# Mutating a minibinder against a HicB-like antitoxin domain protein

The target was a HicB-like antitoxin domain-containing protein from Chloroflexota, possibly a single domain of it.

Target sequence: MDFAKILQSKLEADGSMRHILLYTDEDGAWCASVPSLPGCHSQGATREETLVNIKEAIALYVEALKEDGVPVPDEPEIMVLEQV

Starting minibinder sequence: SREEEEAFQGVSILMKVMMKQLELNLFKNPSDAAFDDLARYASQVVKHPEEARRLVERLRELKRAYKRGELTAEELKERAREALEALEELLRQ

All structures and changes in binding described here came from computation, not from measurement.

## 1. Variant I13E, L14A, A33N

Together, I13E, L14A and A33N made predicted binding weaker. In the binder's first helix, Ile13 had rested on target Val70 and Leu14 had grazed target Tyr61 and Leu65; in its second, Ala33 had lain against target His41. The variant could not be placed reliably on the target, and no single mutation could be blamed. The starting sequence remained the working design.

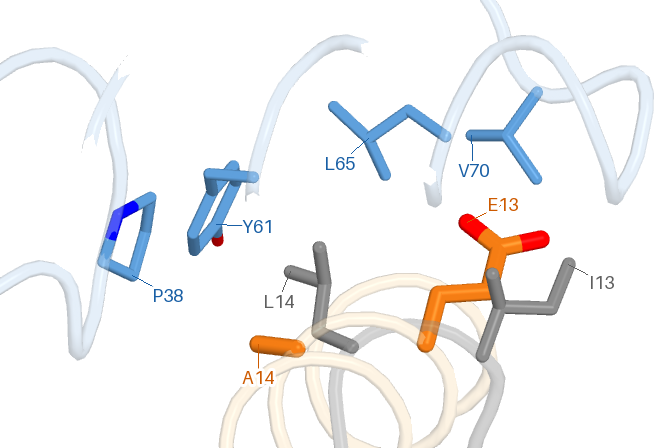
I13E and L14A with target Pro38, Tyr61, Leu65 and Val70, showing old side chains in gray, new ones in orange and target residues in blue. Here and below, any dashes link polar atoms that lie close in one sampled model; the discussion ignores those that don't recur across predictions.

## 2. Variant G10L, K28D, Y41I

With G10L, K28D and Y41I, the binder was predicted to outperform the working design by a wide margin. In the first helix, Leu10 reached target Pro38, where glycine had made no lasting contact. In the second, Ile41 gave up the tyrosine's contact with that same proline. Loop residue Lys28 had formed a salt bridge with target Glu56, whereas Asp28 sat near the like charge of target Glu49.

The binder also shifted. Its Ile13 moved from target Val70 onto Tyr61 and Ala64, its Gln9 took over Val70, and its Val17 and Met18 left target Ala64 and Gly39, respectively. The new packing may have outweighed the poorer charge pairing, but the mutations' effects could not be separated. All three were carried forward.

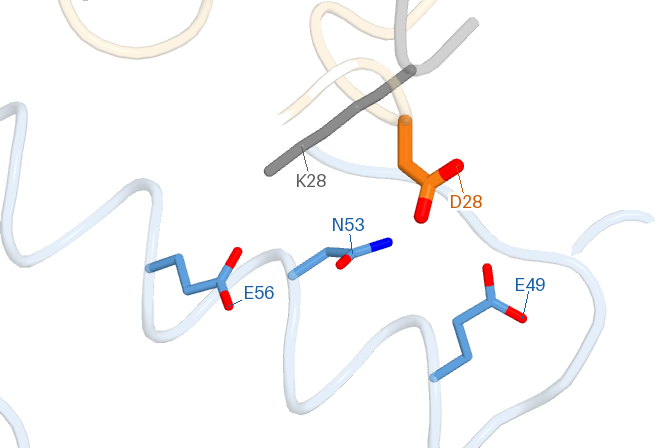
K28D with target Glu49, Asn53 and Glu56.

## 3. Variant L10Q

The prediction for L10Q was a setback. Binder Leu10 had packed against target Pro38, while glutamine only brushed Pro38 and Gly39. Looser contact with the proline ring probably explained the loss, and leucine stayed.

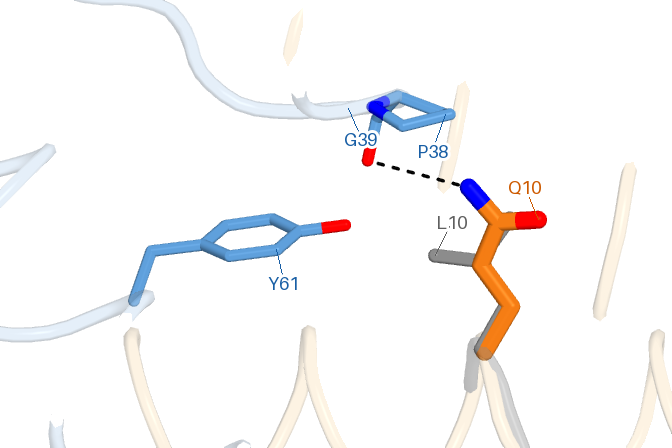
L10Q with target Pro38, Gly39 and Tyr61.

## 4. Variant I13M

I13M made modelled binding much weaker. Binder Ile13 had nestled among Tyr61, Ala64, Leu65 and Asp68 on the target helix. Methionine kept all but Asp68, while binder Gln9 came away from target Val70 and binder Asp37 stopped packing against target Gly39. The longer, more flexible side chain may have fitted this site less well than branched isoleucine, which was retained.

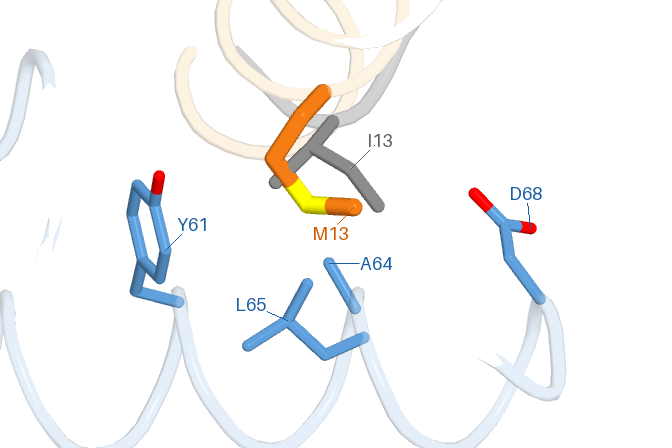
I13M with target Tyr61, Ala64, Leu65 and Asp68.

## 5. Variant S12T

When S12T was assessed, the binder was predicted to perform like the working design. Serine and threonine at this first-helix position both merely skimmed target Asp68, so the added methyl group apparently had little to engage. Serine was kept.

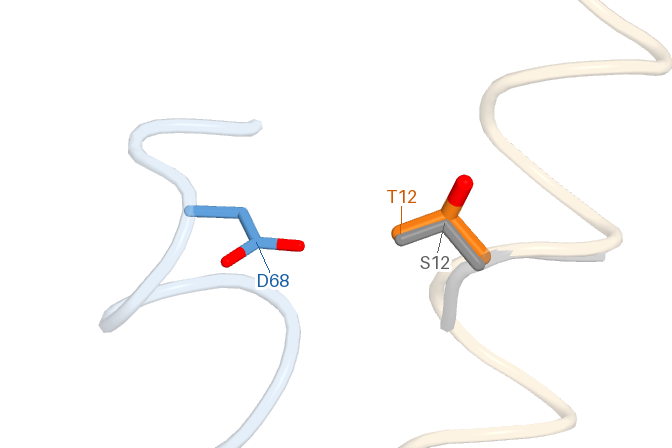
S12T with target Asp68.

## 6. Variant A34D

A34D amounted to a neutral change in the prediction. In the second helix, aspartate preserved alanine's packing against target His41 and added a hydrogen bond to its backbone. Binder Asn29 gained contacts with target Ser42, Asn53 and Glu56, but binder Asp32 lost a backbone hydrogen bond to target Gln43, and binder Asp37 its packing against target Gly39. Gains and losses may have cancelled, and the mutation was not adopted.

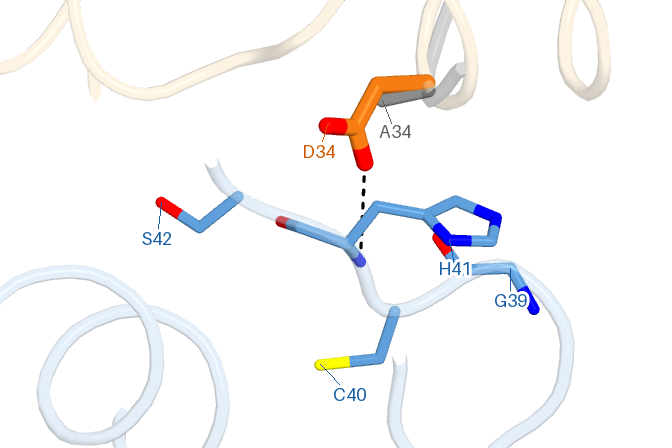
A34D with target Gly39, Cys40, His41 and Ser42.

## 7. Variant V17I

V17I weakened predicted binding sharply. Both side chains, in the binder's first helix, lay against target Leu60 and Tyr61, so the contacts alone did not explain the drop. One possibility was that the space suited valine and left no room for an extra carbon. Valine stayed.

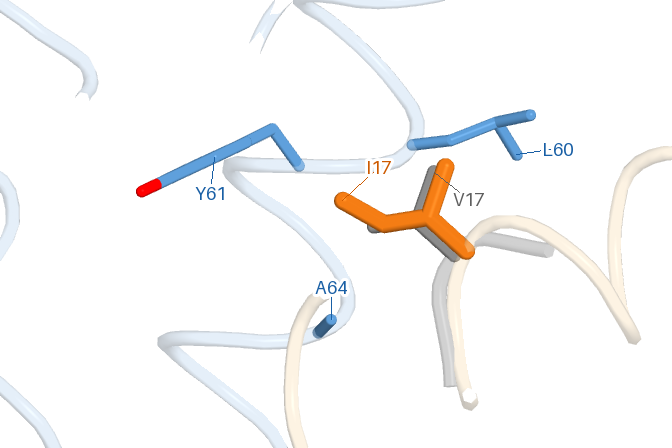
V17I with target Leu60, Tyr61 and Ala64.

## 8. Variant I13P

Carrying I13P, the binder was computed to fall far short of the working design. Isoleucine had contacted target Tyr61, Ala64, Leu65 and Asp68; with proline, no trustworthy arrangement of the complex emerged. Proline lacks the backbone hydrogen needed for helical bonding, so it probably disturbed the first helix as well as removing packing surface. The variant was discarded.

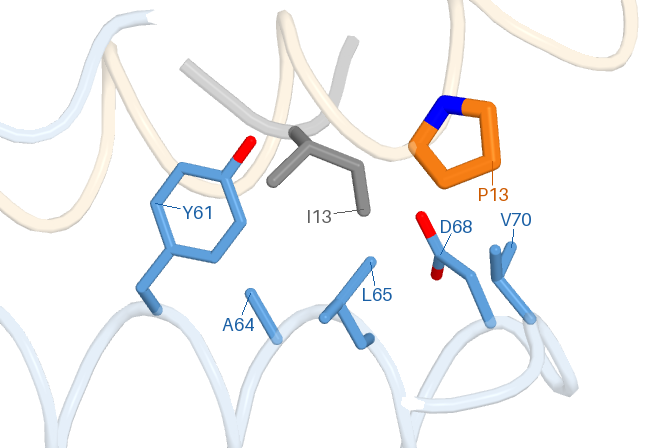
I13P laid onto the earlier design's pose, with target Tyr61, Ala64, Leu65, Asp68 and Val70.

## 9. Variant L26P

The computed result for L26P was neutral. Binder Leu26 had only glanced off target Glu56 and Leu60, and proline made no persistent contact. Binder Ser12 and Asp28 gained hydrogen bonds to target Asp68 and Asn53, respectively, while binder Lys20 lost packing against target Glu63 and Ala64. A peripheral loop presumably accommodated proline more easily than a helix had. Leucine was retained.

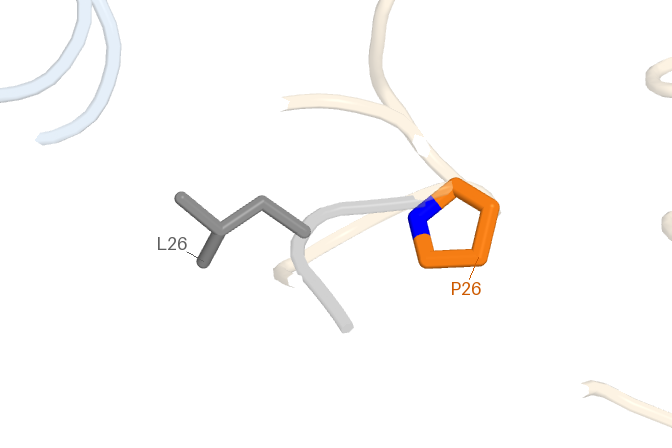
L26P with the old binder laid onto the new pose, and no target residue near enough to draw.

## 10. Variant Q9H, K16R, A34Q

Q9H, K16R and A34Q together left predicted binding about the same. Binder His9 stayed on target Val70 and added a hydrogen bond to Asp68. Binder Arg16 kept lysine's salt bridges to target Glu67 and Asp68 and its packing against Ala64, adding a bond to that alanine's backbone. Binder Gln34 still rested on target His41.

Elsewhere, binder Asn29 gained hydrogen bonds to target Ser42, Gln43 and Asn53, while binder Ile13 lost target Asp68 and binder Asp32 lost its bond to Gln43. The new hydrogen bonds brought no net benefit, and the set was dropped.

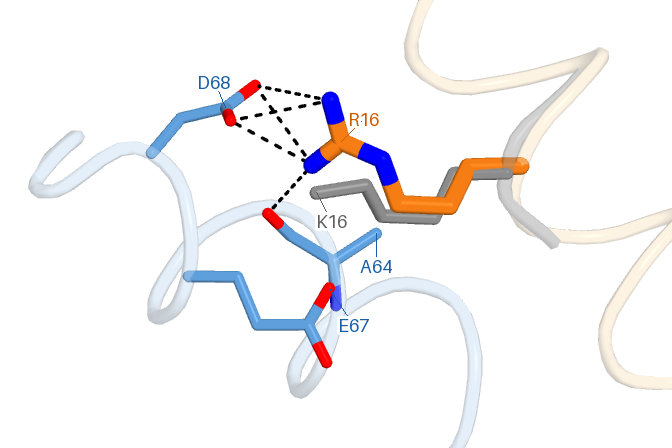
K16R with target Ala64, Glu67 and Asp68.

## 11. Variant T72S

With T72S, the binder was expected to match the working design. Neither residue at this loop position held any lasting contact with the target, consistent with the lack of effect. Threonine remained.

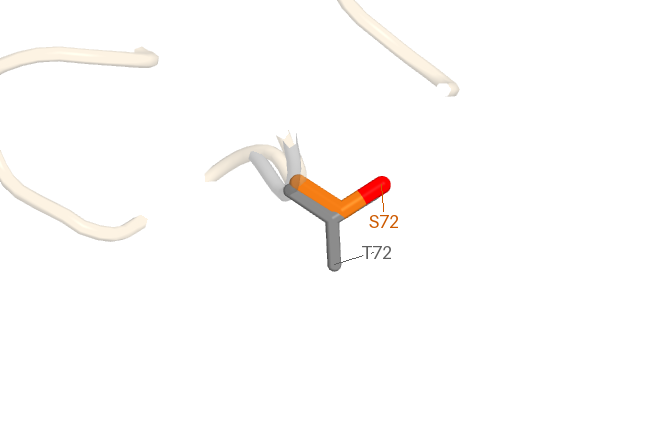
T72S, with no target residue close enough to show.

## 12. Variant M15I

The prediction for M15I was an improvement. Neither methionine nor isoleucine at this first-helix position touched the target steadily, so the effect was probably indirect. Binder Leu14 now packed against target Tyr61, and binder Asn29 hydrogen-bonded to target Ser42 and paired backbone to backbone with Gln43. Binder Asp32 lost its bond to Gln43, and binder Asp28 was no longer close to the like charge of target Glu49.

A subtle reseating of the binder may have helped, although similar loop changes had also appeared in neutral variants. M15I joined the working design.

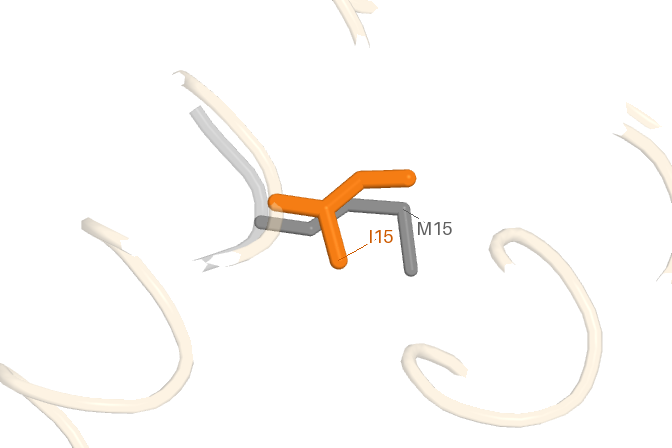
M15I, with no target residue within drawing range.

## 13. Variant K20R

K20R made no appreciable difference to modelled binding. In the first helix, Lys20 had lain along target Leu60, Glu63 and Ala64 and formed salt bridges with Glu63 and Glu67. Arginine kept only the Leu60 contact, suggesting that those bridges contributed little overall, as is common where water competes for charged groups. Lysine stayed.

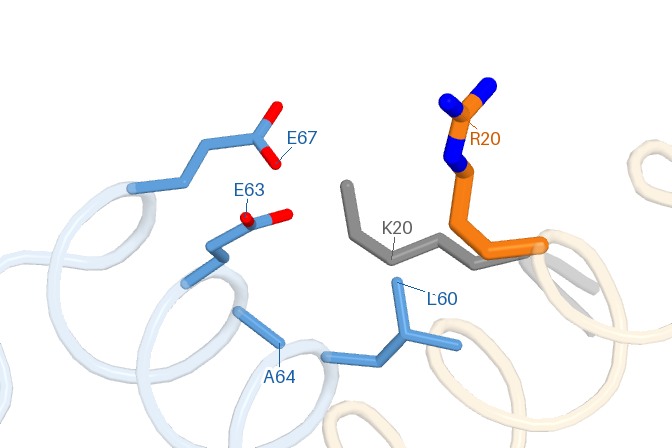
K20R with target Leu60, Glu63, Ala64 and Glu67.

## 14. Variant D37Y

When D37Y was assessed, the binder's predicted performance was level with the working design. In the second helix, Asp37 had touched target Gly39 and hydrogen-bonded to His41. Tyrosine lost that bond but covered both Pro38 and Gly39, apparently an even trade of polar bonding for packing. Aspartate was kept.

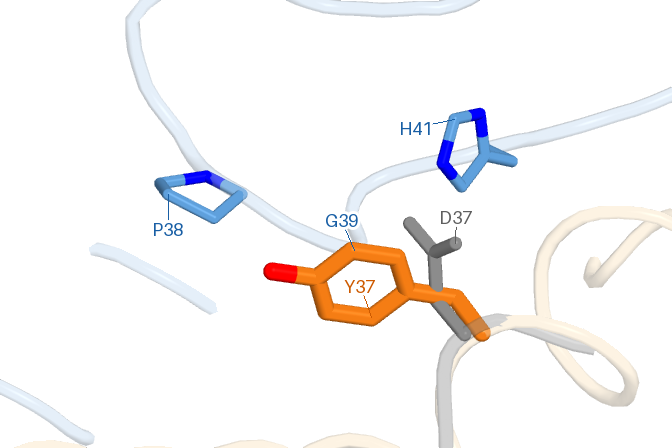
D37Y with target Pro38, Gly39 and His41.

## 15. Variant L10E

L10E came out as a neutral change in the computation. Like leucine, glutamate packed against target Pro38, which glutamine had only brushed in an earlier background. Maintaining that contact therefore seemed to matter more than having a strictly hydrophobic side chain. Leucine remained in place.

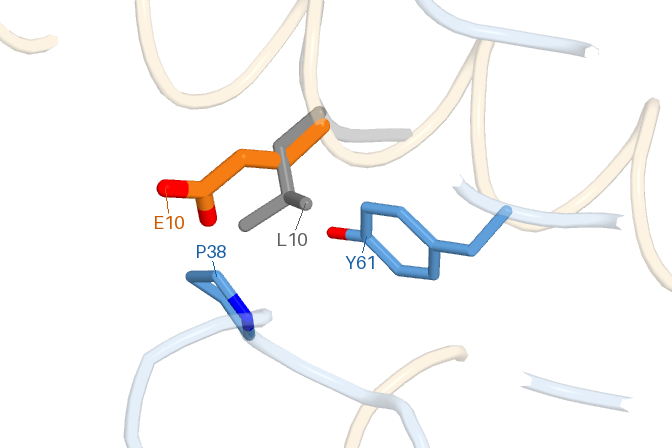
L10E with target Pro38 and Tyr61.

## 16. Variant D32I

D32I left expected binding essentially unchanged. Both residues, at the start of the second helix, only grazed target Gln43. Binder Lys63, in the third helix, lost its hydrogen bond to Gln43 at no evident cost. The mutation was not carried forward.

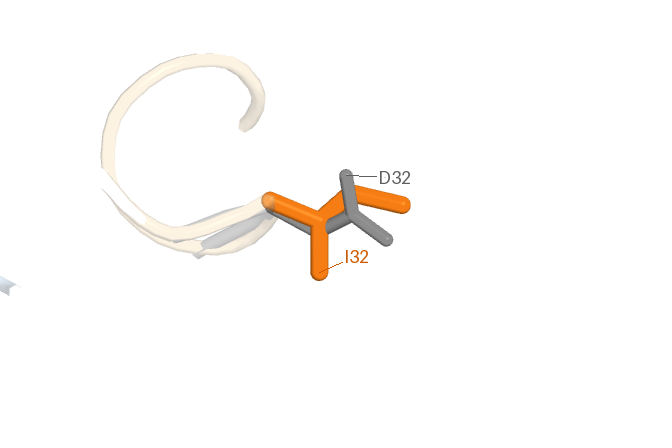
D32I, with no target residue near enough to appear.

## 17. Variant N29R

With N29R, the binder was predicted to perform much like the working design. Arginine in this loop preserved asparagine's backbone pairing with target Gln43 and still packed and hydrogen-bonded with Asn53. It exchanged a hydrogen bond to target Ser42 for a salt bridge with Glu56, perhaps an interaction of similar worth. Asparagine was retained.

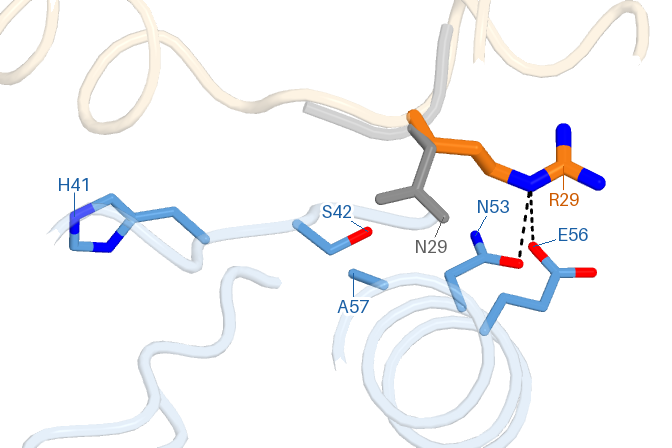
N29R with target His41, Ser42, Asn53, Glu56 and Ala57.

## The final design and what the target wanted

The best design was variant 12, which carried G10L, M15I, K28D and Y41I. It was predicted to bind far better than the starting binder, and its interface was modelled with confidence.

Final sequence: SREEEEAFQLVSILIKVMMKQLELNLFDNPSDAAFDDLARIASQVVKHPEEARRLVERLRELKRAYKRGELTAEELKERAREALEALEELLRQ

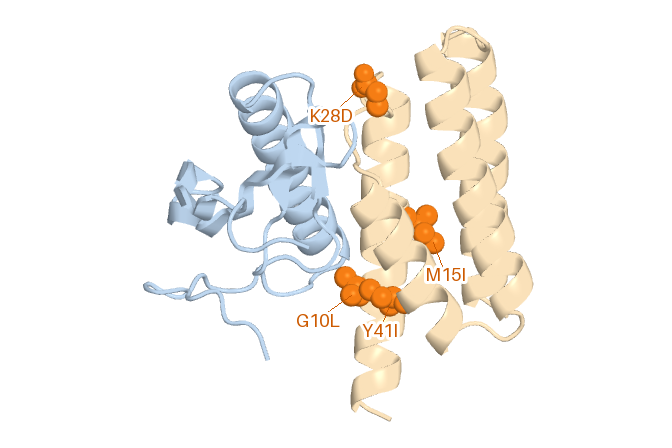
The whole final complex, with the target in pale blue, the binder in pale orange and side chains that differ from the start as orange spheres.

Above all, the predictions favored a close hydrophobic fit between the binder's first helix and target Leu60, Tyr61, Ala64 and Leu65. They preferred compact, branched side chains there, specifically isoleucine at binder position 13 and valine at 17, with Leu14 packing alongside. At position 10 they favored a side chain that stayed against target Pro38, as leucine and glutamate did and glutamine did not. Isoleucine was preferred to methionine at 15, despite making no steady contact.

The surrounding contacts were more permissive. Lysine or arginine served at binder positions 16 and 20, near target Glu63, Glu67 and Asp68. Asparagine or arginine at 29 paired with the backbone of target Gln43, and positions 34 and 37 accepted quite different side chains beside target Gly39 and His41.

The predictions argued against methionine or proline at binder position 13, against even the small enlargement to isoleucine at 17, and against counting on extra peripheral hydrogen bonds to strengthen binding.